User: The target is the DUF551 domain-containing protein from Salmonella enterica.

Target sequence: MQEARYDTKAVRDVIAERLRQQSVEGWTPEHDDAYDGGELAGAAVCYARHVSARGWVYAENPAAYQDEDVPGDWPWAEEWWKPTSPCRDLEKAGALILAEMERINRVTGAGEGGTVVGEVSRG

Starting minibinder: MIVKLKLKSGEVIEIEVTKEELIELLKELAKNPGEVEAVIIFAKTKRGKLRRYQIEIEQLKKNPGQVIDYISDSNLSDEPPKDYEKLQ

Advisor: All structures and outcomes here are computed predictions, not measurements from an assay.

User: With the starting binder as the reference, could Tyr70Leu with Asp73Ile cost it some of its grip on the target?

Advisor: Yes, the predicted grip loosens. In the reference, both positions lie on the binder's third helix. Tyr70 rests against target Ala53, Trp56 and Val57 and hydrogen-bonds to target Tyr58, while Asp73 forms a salt bridge with target Arg49. The mutant cannot be placed reliably, so its contacts are unknown.

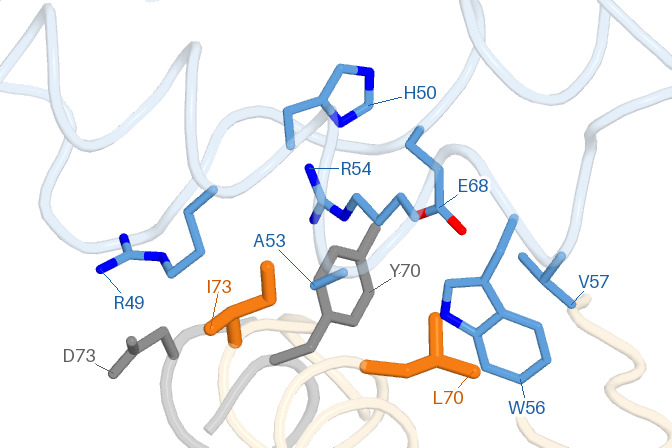
Tyr70Leu and Asp73Ile near target Arg49, Ala53, Trp56 and Val57, with old side chains gray, new ones orange and target residues blue. These views use one predicted model apiece and draw its polar contacts as dashes; the text goes by what most predictions agree on, which may be fewer bonds.

User: How does a mutant with Arg47Glu, Arg51Gln and Ser74Glu fare against the reference?

Advisor: It is predicted to fare far worse, with no dependable binding position. The binder's loop residue Arg47 had paired with target Glu78, and Arg51, on strand four, with target Asp67 and Glu68. Removing two positive charges and adding two negative ones probably suits this acidic surface poorly.

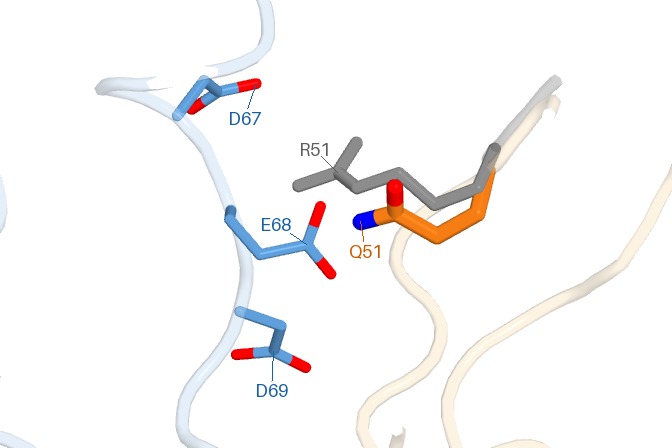
Arg51Gln, laid onto the reference's pose, beside target Asp67, Glu68 and Asp69.

User: Does combining Gln59Ile, Val67Ile and Asp73Gln hurt binding?

Advisor: No, predicted binding is essentially unchanged, so the reference stays. Both isoleucines, on helices two and three, lean on target Trp56 as their predecessors do. Binder Gln73 gives up the salt bridge to target Arg49 but gains a backbone hydrogen bond with target Gly72.

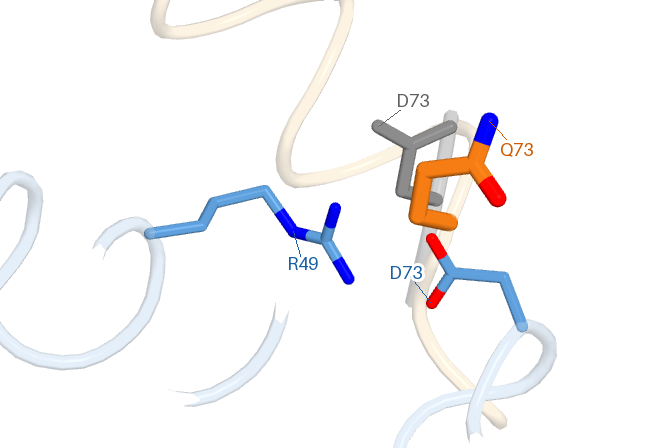
Binder Asp73Gln beside target Arg49 and Asp73.

User: Could Arg47Asn with Tyr53His cost the binder some grip?

Advisor: Yes, the modelled grip loosens sharply. Binder Asn47 cannot keep the salt bridge to target Glu78, and His53 has less reach than the strand-four tyrosine it replaces, which touches target Val57 and hydrogen-bonds to target Glu68. The new complex is too uncertain to show its contacts, and neither mutation can be blamed alone.

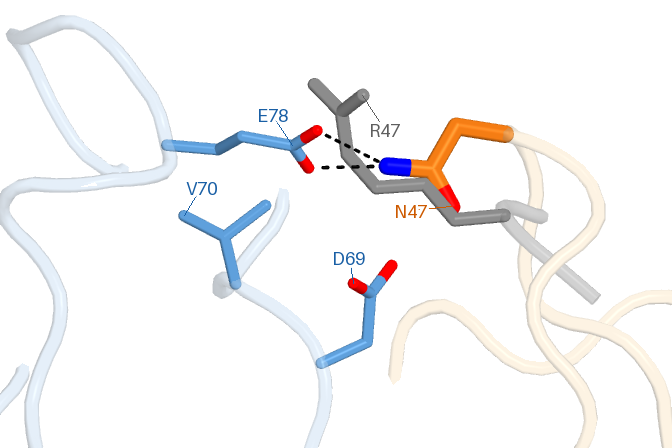
Arg47Asn beside target Asp69, Val70 and Glu78.

User: How does Tyr70Phe with Asp73Glu fare?

Advisor: About equally in the predictions, and it is not kept. Binder Phe70 retains the packing against target Ala53, Trp56 and Val57 without the hydrogen bond to Tyr58, suggesting that the ring matters more than the hydroxyl here. Binder Glu73 still puts a negative charge near the target's own Asp73.

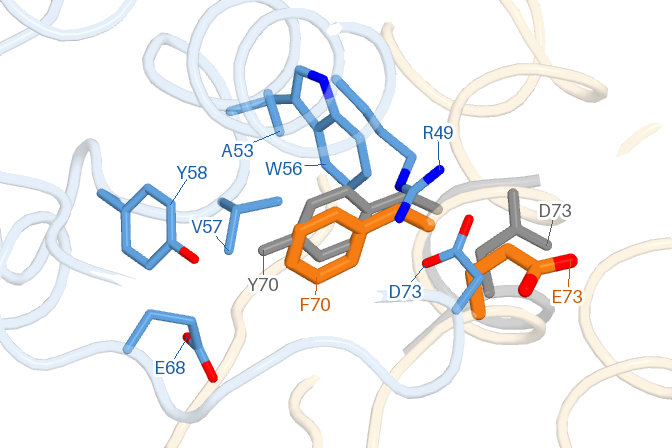
Tyr70Phe and Asp73Glu with target Arg49, Trp56, Tyr58 and Asp73.

User: Do Gln54Asp, Val67Ala and Asp73Asn hurt binding?

Advisor: No, computed binding is much the same, and the reference stands. Binder Asn73 removes the like-charge pairing with target Asp73, but Asp54 introduces one with target Glu60, so the effects may offset. Even the small Ala67 reaches target Trp56.

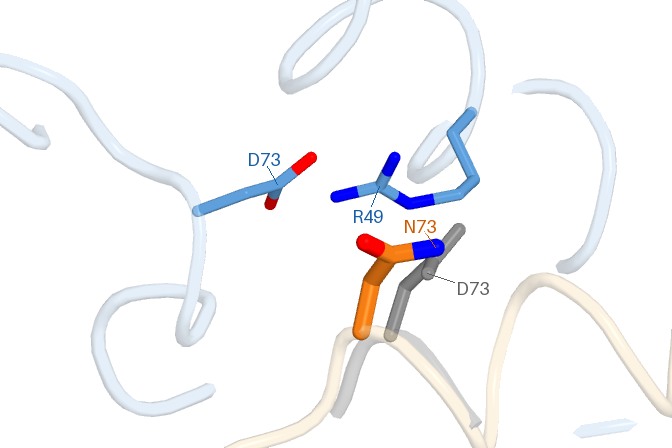
Binder Asp73Asn beside target Arg49 and Asp73.

User: Could Val67Ile, Tyr70Phe and Asp73Asn loosen the grip?

Advisor: No, the predicted grip stays as before, as does the reference. Binder Ile67 and Phe70 preserve the nonpolar contacts around target Trp56, and Asn73 trades its salt bridge for the backbone bond to target Gly72.

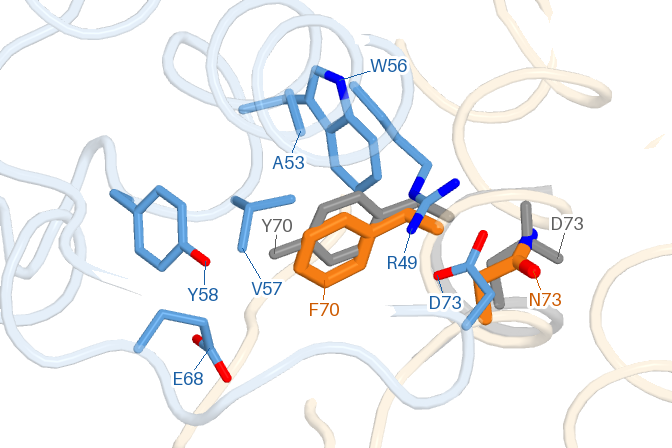
Tyr70Phe and Asp73Asn with target Arg49, Trp56, Val57 and Asp73.

User: How does Arg47Asn with Asp73His fare?

Advisor: It is predicted to fare better and becomes the reference. Binder Asn47 replaces a salt bridge with hydrogen bonds to target Asp69 and Glu78. His73 lies against target Arg49 and Asp73, sheds the negative charge and makes the backbone bond to target Gly72. Either mutation could be responsible.

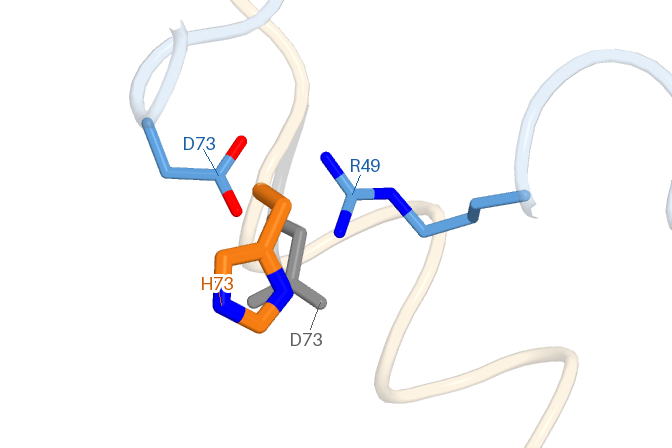
Binder Asp73His beside target Arg49 and Asp73.

User: Does Gln59Leu with Val67Ile hurt binding?

Advisor: No, predicted binding is essentially unchanged, and neither is kept. Both side chains still meet target Trp56. Binder Tyr53 joins them, while Tyr70 loses its bond to target Tyr58.

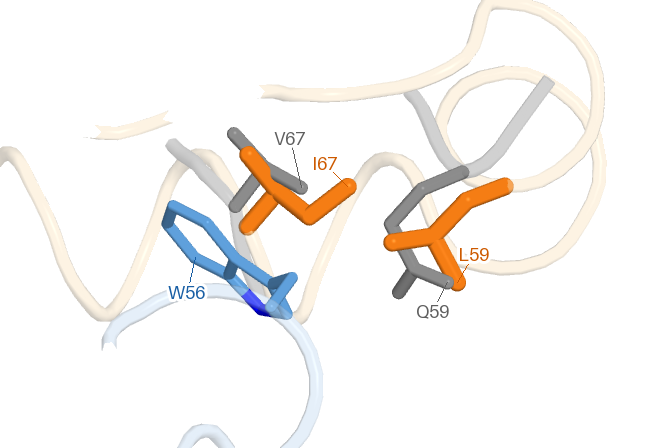
Gln59Leu and Val67Ile around target Trp56.

User: Could Gln59Val with Tyr70Arg cost some grip?

Advisor: No, the modelled grip tightens, and both are carried forward. Binder Val59 stays against target Trp56. Arg70 keeps the tyrosine's contacts and adds a salt bridge to target Glu68, plausibly because its long stem can pack while its tip carries charge. Binder Arg52 also pairs with target Glu60, so the gain may be shared.

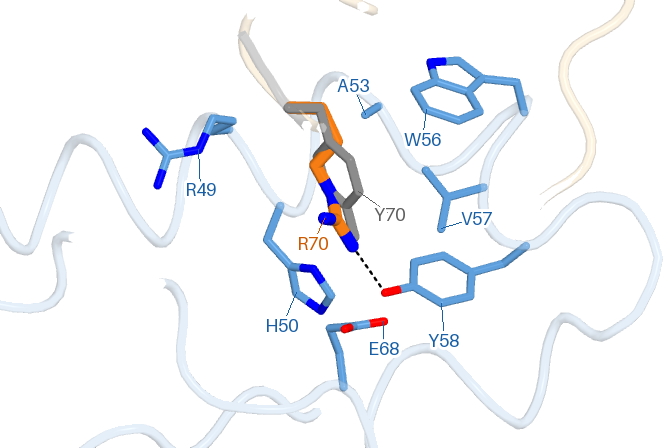
Tyr70Arg among target Ala53, Trp56, Val57, Tyr58 and Glu68.

User: How does Tyr53Leu with Arg70Gln fare?

Advisor: Far worse, by prediction. Binder Leu53 only grazes target Val57, and Gln70 still packs but no longer bonds to target Tyr58. Both positions lose their links to target Glu68, a likely cause of the drop.

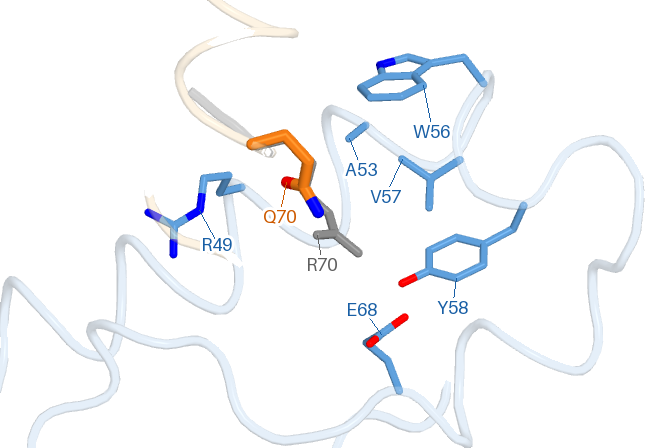
Arg70Gln among target Trp56, Val57, Tyr58 and Glu68.

User: Does Gln66His with Ser74Leu hurt binding?

Advisor: Yes, predicted binding suffers greatly, and no trustworthy complex emerges. Binder Gln66, on helix three, had hydrogen-bonded to target Ser52 and Trp56, whereas Ser74 only brushed target Gly72. Histidine may not reproduce those bonds, though the leucine could also contribute.

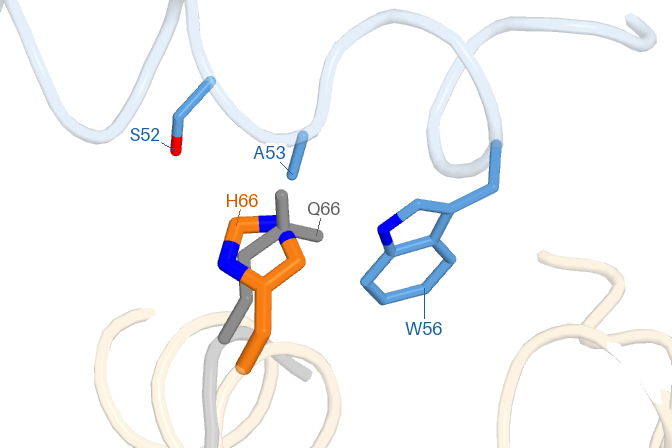
Gln66His beside target Ser52, Ala53 and Trp56.

User: Could Thr45Ser with Lys49Arg weaken the grip?

Advisor: Yes, the computed grip loosens. Binder Ser45, on strand three, keeps its contacts with target Asp69, but the new arginine leaves that residue for the backbone of target Asp67. Binder Arg51 also loses its salt bridge to target Glu68, so even conservative swaps may unsettle their neighbours.

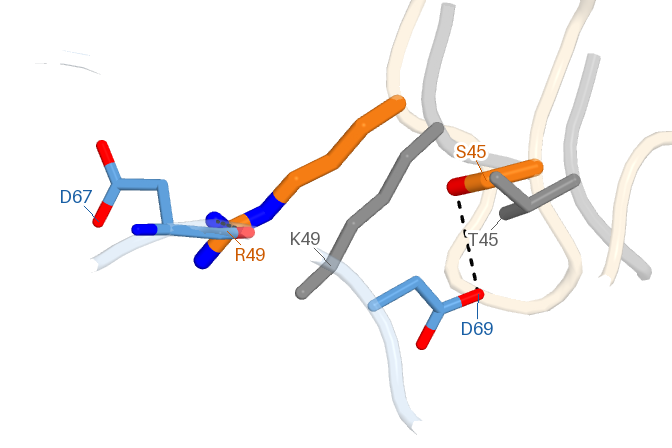
Lys49Arg and Thr45Ser beside target Asp67 and Asp69.

User: How does Ser74Gln with Asn75Val fare?

Advisor: It is predicted to fare worse. In this binder loop, Gln74 gains contacts with target Glu68 and Asp69, while Val75 gives up only faint ones. The contacts do not explain the decline.

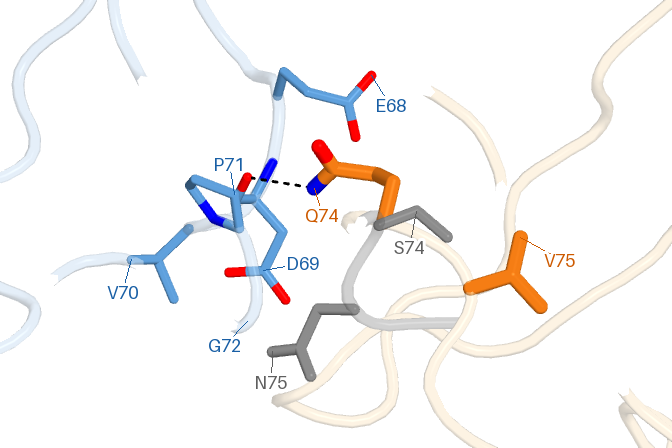
Ser74Gln and Asn75Val along the target loop from Glu68 to Gly72.

User: Does Thr45Asn with Arg51His hurt binding?

Advisor: Yes, it hurts modelled binding. Binder Asn45 still holds target Asp69, but His51 loses the bonds to target Asp67 and Glu68, and Asn47 its bond to target Glu78. A short, mostly neutral histidine probably serves this acidic loop poorly.

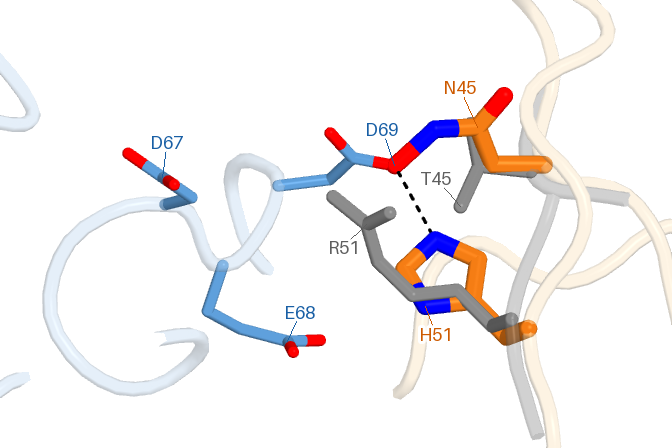
Arg51His and Thr45Asn beside target Asp67, Glu68 and Asp69.

User: Could Arg51Leu, Val67Phe and Ser74Asn cost some grip?

Advisor: Yes, the predicted grip loosens greatly, and the binder's placement becomes uncertain. Leucine cannot form a salt bridge with target Glu68, and phenylalanine might crowd target Trp56, but neither effect is isolated.

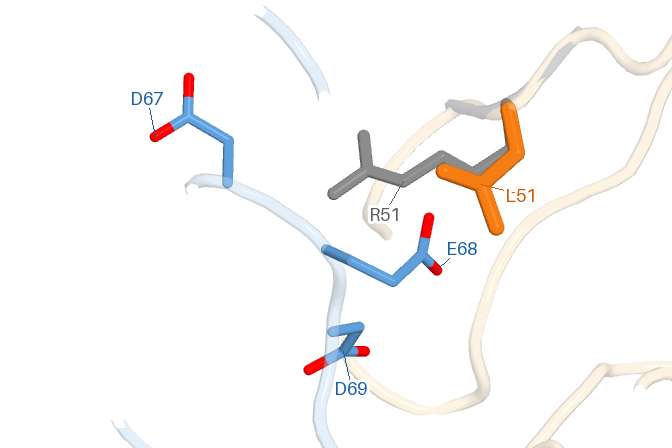
Arg51Leu, laid onto the reference's pose, beside target Asp67, Glu68 and Asp69.

User: How does Arg70Met with His73Asn fare?

Advisor: Far worse in the predictions. Binder Asn73 keeps the histidine's contacts. Met70 keeps the packing but loses the bonds to target Tyr58 and Glu68, and binder Arg52 parts from target Glu60. These polar losses seem the likeliest cause.

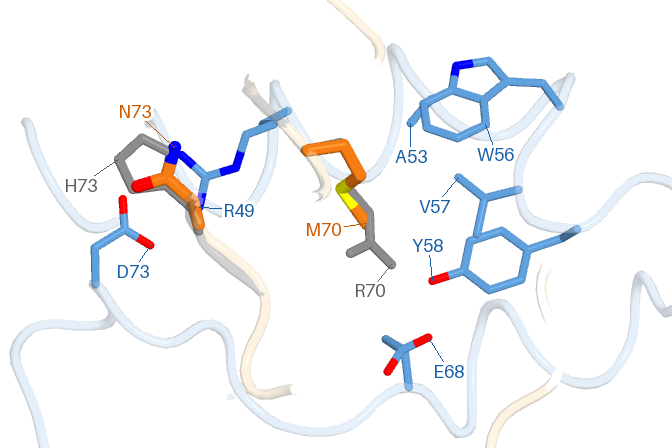
Arg70Met and His73Asn with target Arg49, Trp56, Tyr58, Glu68 and Asp73.

User: Do Arg51Lys, Tyr53Ile and Arg70Tyr hurt binding?

Advisor: No, they help predicted binding, and this mutant becomes the reference. Binder Lys51 keeps the salt bridge to target Glu68 and takes over the hydrogen bond to target Tyr58. Ile53 settles against target Trp56, and Tyr70 supplies the hydrogen bond to Glu68 that Tyr53 had made. The three appear to redistribute their roles, so none earns the credit alone.

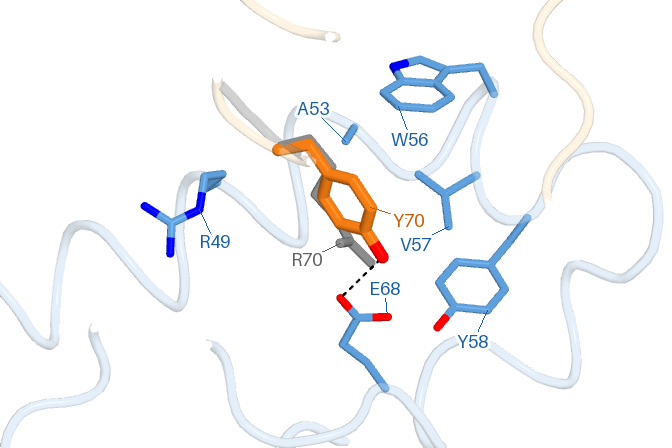
Arg70Tyr among target Ala53, Trp56, Val57, Tyr58 and Glu68.

User: Which design ranks best overall, and what does this target want?

Advisor: The best carries Arg47Asn, Arg51Lys, Tyr53Ile, Gln59Val and Asp73His, and its confidently predicted complex ranks far above the start.

Its sequence: MIVKLKLKSGEVIEIEVTKEELIELLKELAKNPGEVEAVIIFAKTKNGKLKRIQIEIEVLKKNPGQVIDYISHSNLSDEPPKDYEKLQ

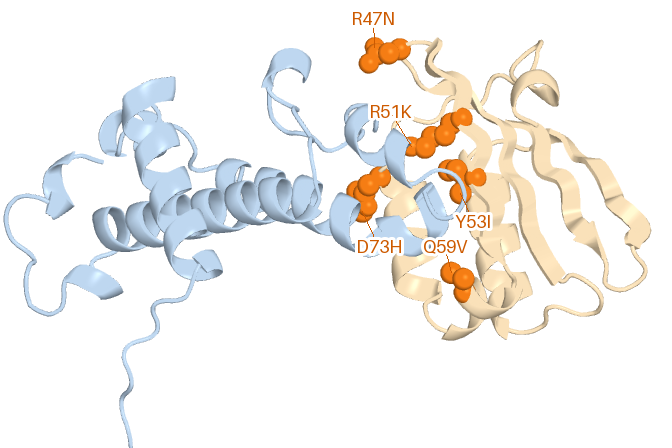
The whole final complex, with the target pale blue, the binder pale orange and side chains that differ from the start as orange spheres.

The predictions favor nonpolar side chains around target Trp56, supplied by binder Ile53, Ile55, Val59 and Val67, with some latitude at 59 and 67. Binder position 70 does best as a tyrosine or arginine that both packs there and reaches target Glu68. For the target's acidic residues, they favor positive side chains at binder 51 and 52, with hydrogen bonds from Thr45, Asn47 and Lys49. Binder Gln66 bonds to target Ser52 and Trp56, and binder His73 suits the spot beside target Arg49 and Asp73.

They disfavor adding negative charge near the acidic loop, removing the charge at 51, placing leucine, glutamine or methionine at 70, and replacing Gln66 or Ser74, although each warning comes from mutants with several changes.